# Side-chain changes in a minibinder against an archaeal DUF3227 protein

The target is a DUF3227 domain-containing protein from unclassified Candidatus Bathyarchaeota, or possibly one domain of it. The site is a mostly helical surface, with hydrophobic side chains interspersed with glycines and polar residues. All structures and outcomes described here are model predictions, and none is an experimental result.

Target sequence: MFIQKSFEVGMVTQKMETFKKALIEAVDEGLLMLGENGRDVVYFRLKQSYALQKEDISGHPEIFVECLRSIFGSGAEVIERAVIKCLYSKLGIEFNAKKGFGFLEYLKEARKAFEEKAN

Starting binder, 94 residues: SSEALKDLLELLELLKELVKDNPRLKRQVEASIEEAKTLRKKGKPSSEGDIMKILKRIFGIFKKELDKLDEKEKKEILKRVGEVLAEIFKEESQ

Predicted starting complex, target first:
Amino acid sequence: MFIQKSFEVGMVTQKMETFKKALIEAVDEGLLMLGENGRDVVYFRLKQSYALQKEDISGHPEIFVECLRSIFGSGAEVIERAVIKCLYSKLGIEFNAKKGFGFLEYLKEARKAFEEKAN
Amino acid sequence: SSEALKDLLELLELLKELVKDNPRLKRQVEASIEEAKTLRKKGKPSSEGDIMKILKRIFGIFKKELDKLDEKEKKEILKRVGEVLAEIFKEESQ
Repeated sequence: MFIQKSFEVGMVTQKMETFKKALIEAVDEGLLMLGENGRDVVYFRLKQSYALQKEDISGHPEIFVECLRSIFGSGAEVIERAVIKCLYSKLGIEFNAKKGFGFLEYLKEARKAFEEKAN
Repeated sequence: SSEALKDLLELLELLKELVKDNPRLKRQVEASIEEAKTLRKKGKPSSEGDIMKILKRIFGIFKKELDKLDEKEKKEILKRVGEVLAEIFKEESQ
């Protein structure tokens, strides 16, 4: 019987969904620093110009970064950092600034740390 | 757009006060203020692309200064950035 294999797949999927939800919430809270109107402009641009819905950002974080950079230029780093700090807090991971790390590097670090934490 | 330029100038005046003790940053903000005033003086049409260029430049210059602020002050500045964007994109959607 393959009950053990189905249980293990279910746990991995559940953990992936928990990470995805935390990221979506962190993006929303970080963008809210721009106010509701500013946040909505970002989501509108993401959907209309990049064909990416808010719910799908976790699968294509590089597109989210590209969208932010198209709007804010290098200043996008401020919003990106706010999102990352919020994500780390939601996942219970200590945030430490690292030279050369941008949004995607911190996201990869957070995903790895989160996957290791629940053993 | 007249509303986006008004909001941009208000943001720039706030940023000028924020860095009044930093002569280099103050000069950069003052140059941006004069650029925005020149766009307004032309009367119309001011390009939304020109407003976006000023916003991108100033946001890039100030990203490190924003990290020095407490979270409340940072959010107040970022909310003003968001309002400028909202005015620009409101006119594009018409």

Binder helix 3 lies along target residues Ser70 to Val78. Helix 4 reaches the same stretch, as well as target Met33, Asn37 and Val41. Each mutant is made from the best design so far, called the incumbent, and compared with it. Changes always refer to binder positions.

1. When K79R is introduced, the predicted complex is much weaker. Binder Lys79, in helix 4, makes a backbone-to-backbone hydrogen bond with target Met33, whereas the mutant has no reliable modelled pose. Arginine keeps both the charge and the backbone groups, so this contact does not explain the loss.

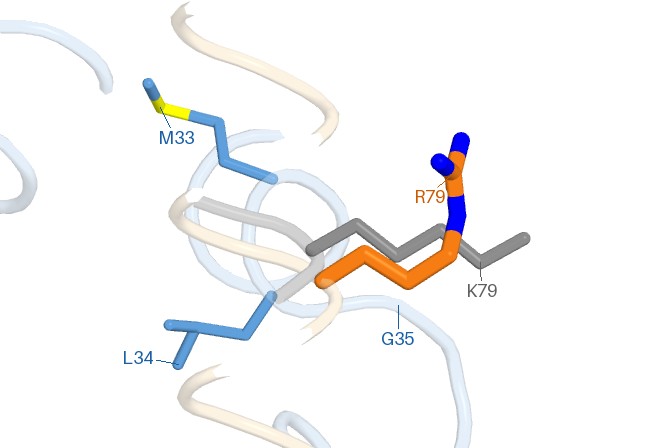
K79R near target Met33, Leu34 and Gly35, with the old side chain gray, the new one orange and target residues blue. These views use one predicted model apiece and draw its polar contacts as dashes; only those that persist from model to model count as bonds in the text.

2. Here L78M is examined, and predicted binding is diminished. Like leucine, methionine at this helix 4 position rests against target Met33, Val78 and Ile79. However, binder Lys75 leaves target Met33, and binder Val81 leaves target Phe72. The longer, unbranched side chain may shift the neighbouring packing.

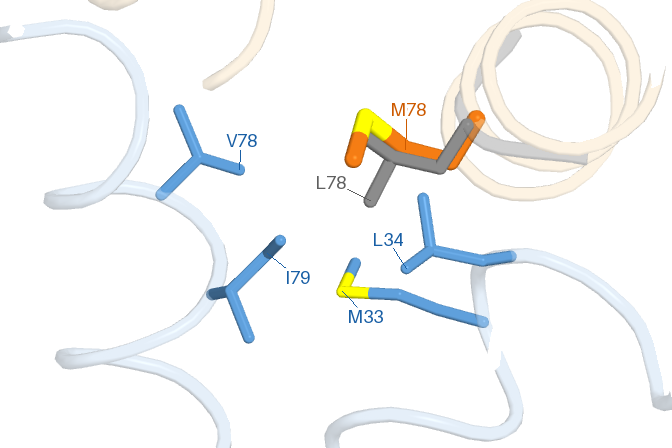
L78M with target Met33, Leu34, Val78 and Ile79.

3. Predicted affinity after F59I is sharply reduced. Binder Phe59, in helix 3, covers target Phe72, Gly75 and Val78, but the isoleucine mutant cannot be placed with confidence. A shorter side chain that branches near the backbone may fit this surface poorly despite being hydrophobic.

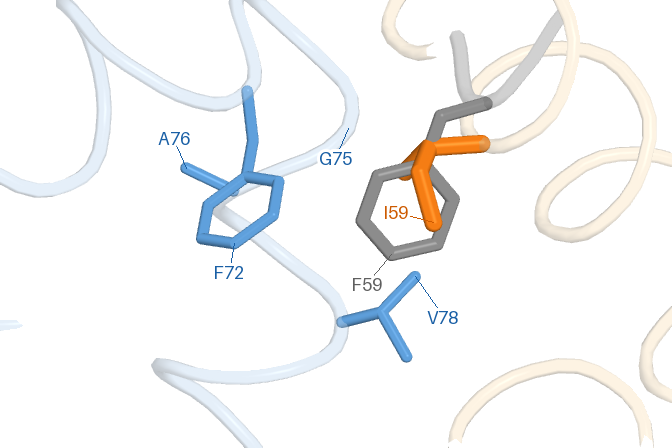
F59I with target Phe72, Gly75, Ala76 and Val78.

4. Variant E83R shows a large loss in computed affinity. Binder Glu83, in helix 4, hydrogen-bonds to target Asn37, while arginine only grazes target Leu34. Binder Phe62 gains target Val78, but binder Lys74 and Lys75 lose target Met33, and binder Phe89 loses target Arg45. The charge reversal appears to unsettle helix 4 well beyond the original hydrogen bond.

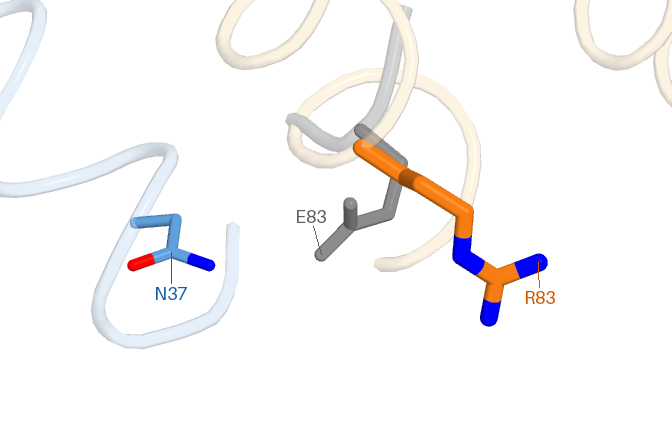
E83R with target Asn37.

5. With K79Q, the modelled complex is far weaker. No dependable pose emerges, although glutamine could in principle keep the backbone bond to target Met33. Since arginine also fares badly, loss of positive charge is not a sufficient explanation.

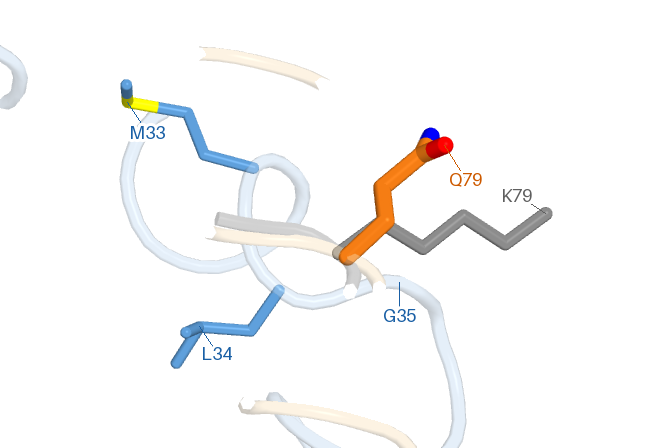
K79Q with target Met33, Leu34 and Gly35.

6. The change G60S greatly diminishes predicted binding. Binder Gly60, in helix 3, just brushes target Ser74 and Gly75. Serine adds hydrogen bonds to Ser74 and the Gly75 backbone, but binder Lys75, Leu78 and Val81 lose their packing on target Met33, Val78 and Phe72, respectively. Even a small side chain may wedge the helices apart here, at a cost the new bonds do not repay.

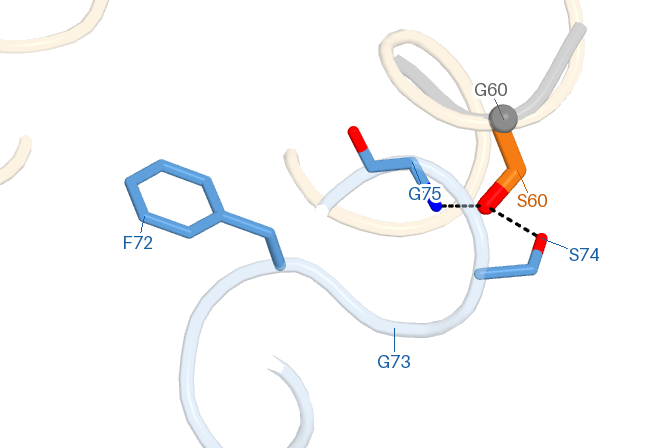
G60S with target Phe72, Gly73, Ser74 and Gly75.

7. Expected affinity after F59W is greatly reduced. The phenylalanine packing on target Phe72, Gly75 and Val78 gives way to a complex that cannot be modelled reliably. The indole ring is plausibly too bulky for the space over Gly75.

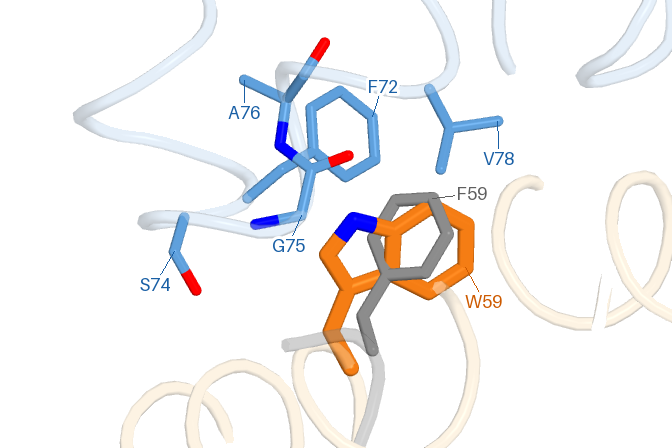
F59W with target Phe72, Ser74, Gly75, Ala76 and Val78.

8. Variant A86Y gives a gain in predicted affinity. Binder Ala86, in helix 4, touches target Asn37, and tyrosine extends that contact to target Val41. The larger side chain probably covers surface that alanine leaves open, outweighing the loss of binder Phe89 packing on target Arg45. This mutant becomes the incumbent.

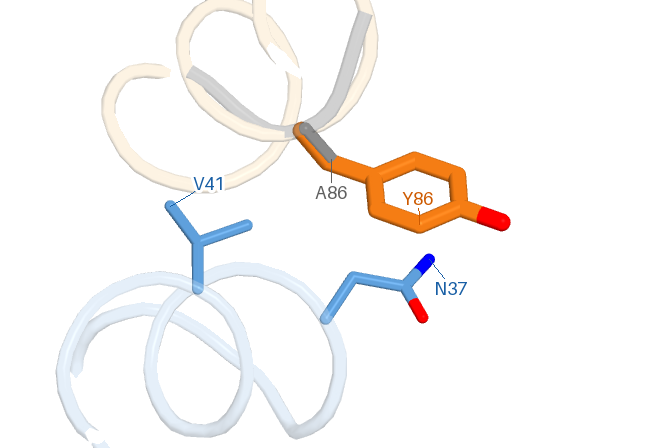
A86Y with target Asn37 and Val41.

9. When K63L is introduced, the predicted complex is much weaker. Binder Lys63, in helix 3, forms a salt bridge with target Glu77. Leucine packs against Glu77 and target Val78 instead, and binder Phe59 loses Val78. The likely cost is an acidic group left beside a hydrocarbon, without its charge partner.

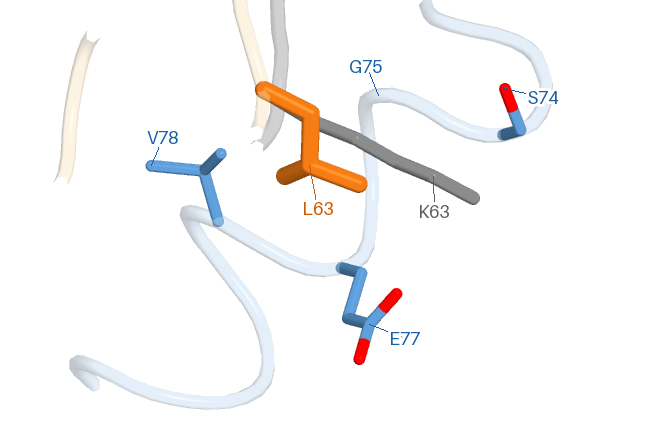
K63L with target Ser74, Gly75, Glu77 and Val78.

10. Here F59Y is examined, and modelled binding is strongly diminished. Tyrosine keeps target Phe72 and Gly75 but no longer meets target Val78. Its hydroxyl lengthens the ring and needs a hydrogen-bond partner, which may be hard to accommodate in this largely nonpolar space.

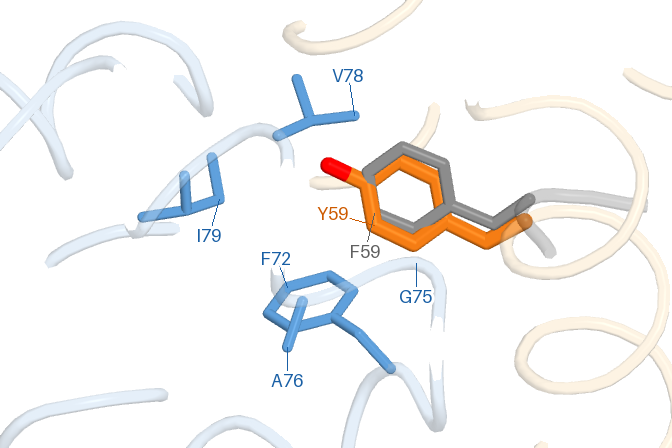
F59Y with target Phe72, Gly75, Ala76, Val78 and Ile79.

11. Predicted affinity after K56L is markedly reduced. Binder Lys56, in helix 3, lies across target Ile71 and Phe72 and hydrogen-bonds to the backbone of target Ser70. Leucine retains only Phe72, and binder Met52 also loses Ile71. The position seems to need both the long aliphatic stem and the polar tip of lysine.

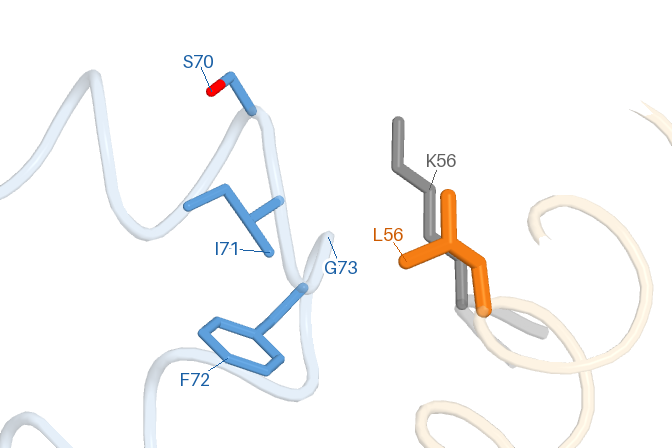
K56L with target Ser70, Ile71, Phe72 and Gly73.

12. Variant L85R shows a large loss in computed affinity. Binder Leu85, in helix 4, sits on target Ile71 and Phe72, and the arginine mutant yields no trustworthy pose. Burying a charged group against these hydrophobic residues is the probable penalty.

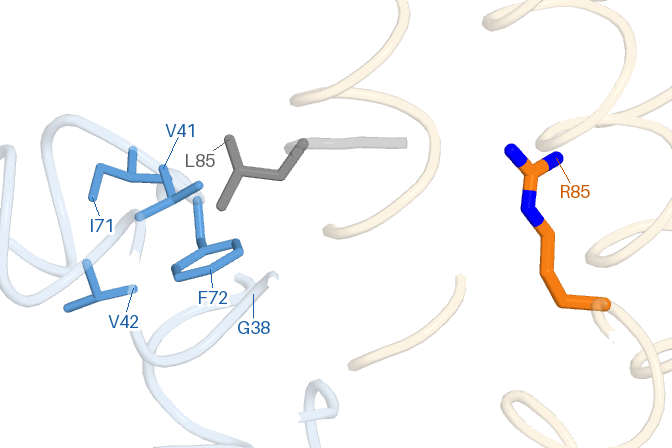
L85R, laid onto the incumbent's pose, with target Gly38, Val41, Val42, Ile71 and Phe72.

13. With Y86F, the predicted complex is about as tight as before. Phenylalanine keeps the packing on target Asn37 and Val41, although binder Phe89 loses target Phe44. The tyrosine hydroxyl therefore appears dispensable. The incumbent keeps Tyr86.

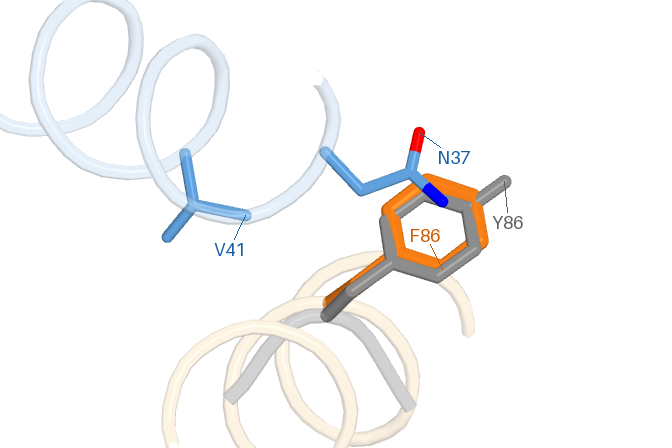
Y86F with target Asn37 and Val41.

14. The change F59M enhances predicted binding. Methionine stays on target Phe72 and Gly75 but gives up target Val78, which binder Phe62 now reaches. Binder Lys63 also gains packing on target Gly75 and Glu77. Meanwhile, binder Lys74 leaves target Met33, and the hydrogen bond from binder Glu83 to target Asn37 disappears.

Tyrosine also gives up Val78 but brings no compensating contacts. This suggests that slim, flexible methionine lets helix 3 settle closer in a way that branched or larger side chains do not. The mutant, carrying A86Y and F59M, becomes the incumbent.

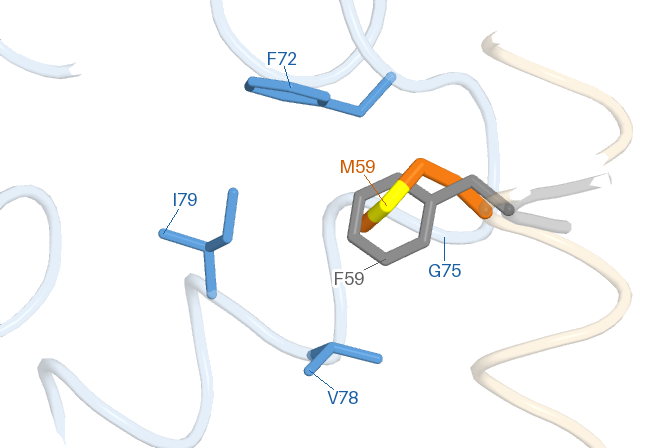
F59M with target Phe72, Gly75, Val78 and Ile79.

15. Expected affinity after Y86L is essentially unchanged. Leucine touches target Asn37 but not target Val41, so neither an aromatic ring nor the Val41 contact seems essential in this background. Bulk beyond that of alanine may be what matters. Tyr86 is again retained.

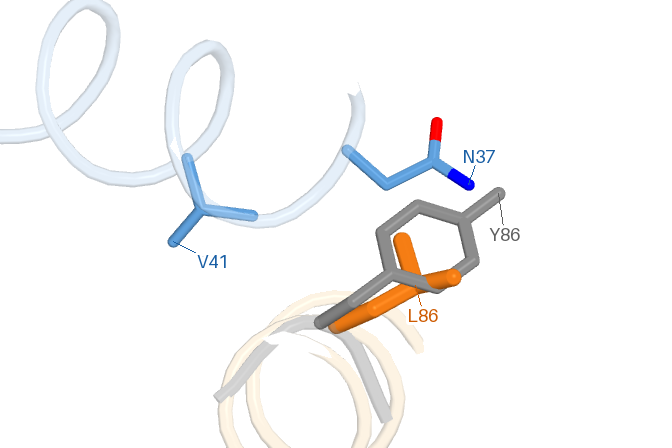
Y86L with target Asn37 and Val41.

16. Variant K79E shows no appreciable change in predicted affinity. Glutamate preserves the backbone hydrogen bond to target Met33, an interaction that needs no particular side-chain charge. The contacts do not explain why arginine and glutamine fare so much worse, though those mutants lack A86Y and F59M. Lys79 stays in the incumbent.

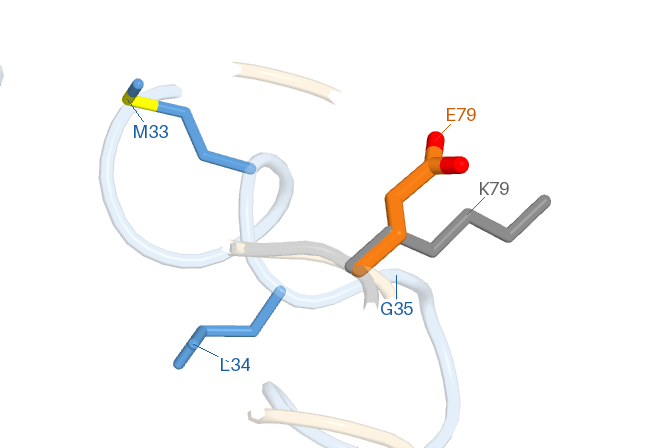
K79E with target Met33, Leu34 and Gly35.

17. When L78N is introduced, the modelled complex is far weaker. In the incumbent, binder Leu78 packs on target Met33 and Leu34. Asparagine keeps only Met33, and binder Lys63 loses target Val78. A polar amide probably suits this hydrophobic patch poorly, and the methionine result suggests that shape matters too.

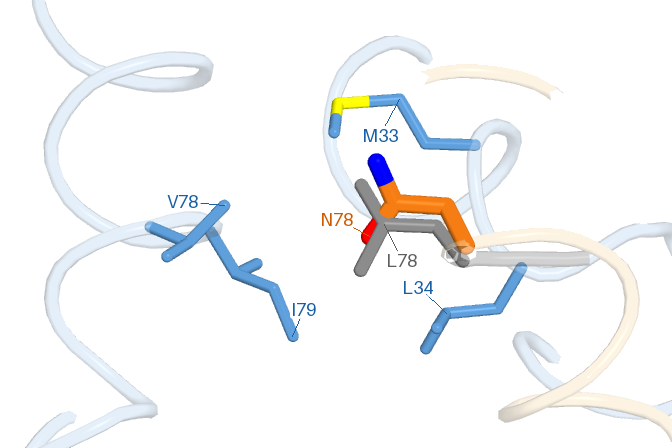
L78N with target Met33, Leu34, Val78 and Ile79.

The best design overall is mutant 14, which carries F59M and A86Y. It is predicted to bind better than the starting design, and its interface is modelled with confidence.

Final binder sequence: SSEALKDLLELLELLKELVKDNPRLKRQVEASIEEAKTLRKKGKPSSEGDIMKILKRIMGIFKKELDKLDEKEKKEILKRVGEVLYEIFKEESQ

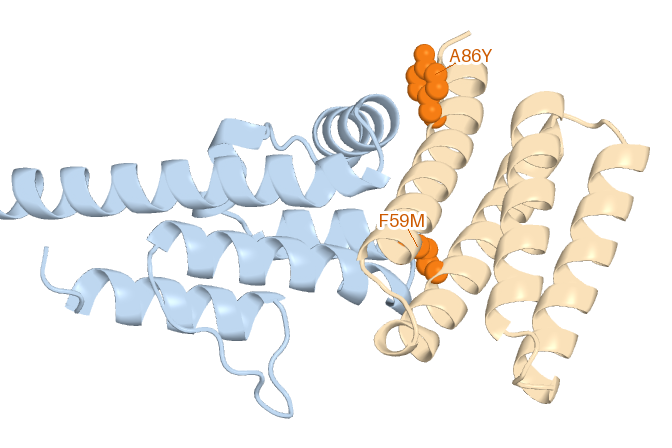
The final complex, with the target pale blue, the binder pale orange and the side chains that differ from the start as orange spheres.

The predictions favor a hydrophobic centre around target Phe72, made by binder Met59, Val81 and Leu85. Position 59 does best with flexible methionine, followed by phenylalanine, while position 85 favors leucine over charged arginine. Binder Leu78 covers target Met33 and Leu34. Position 86 favors a sizeable side chain over target Asn37, with tyrosine, phenylalanine and leucine performing similarly. Binder Met52, Phe62, Leu66 and Phe89 extend the packing, though their alternatives are untested.

Among polar contacts, the predictions favor binder Lys56 reaching the target Ser70 backbone and binder Lys63 paired with target Glu77. Position 79 binds through its backbone and accepts lysine or glutamate in the final design, and position 60 is best left as glycine.

The changes to avoid, on these predictions, are isoleucine, tyrosine or tryptophan at 59, leucine at 56 or 63, serine at 60, methionine or asparagine at 78, and arginine at 85. Arginine at 79 or 83 and glutamine at 79 are also disfavored, at least in the starting design.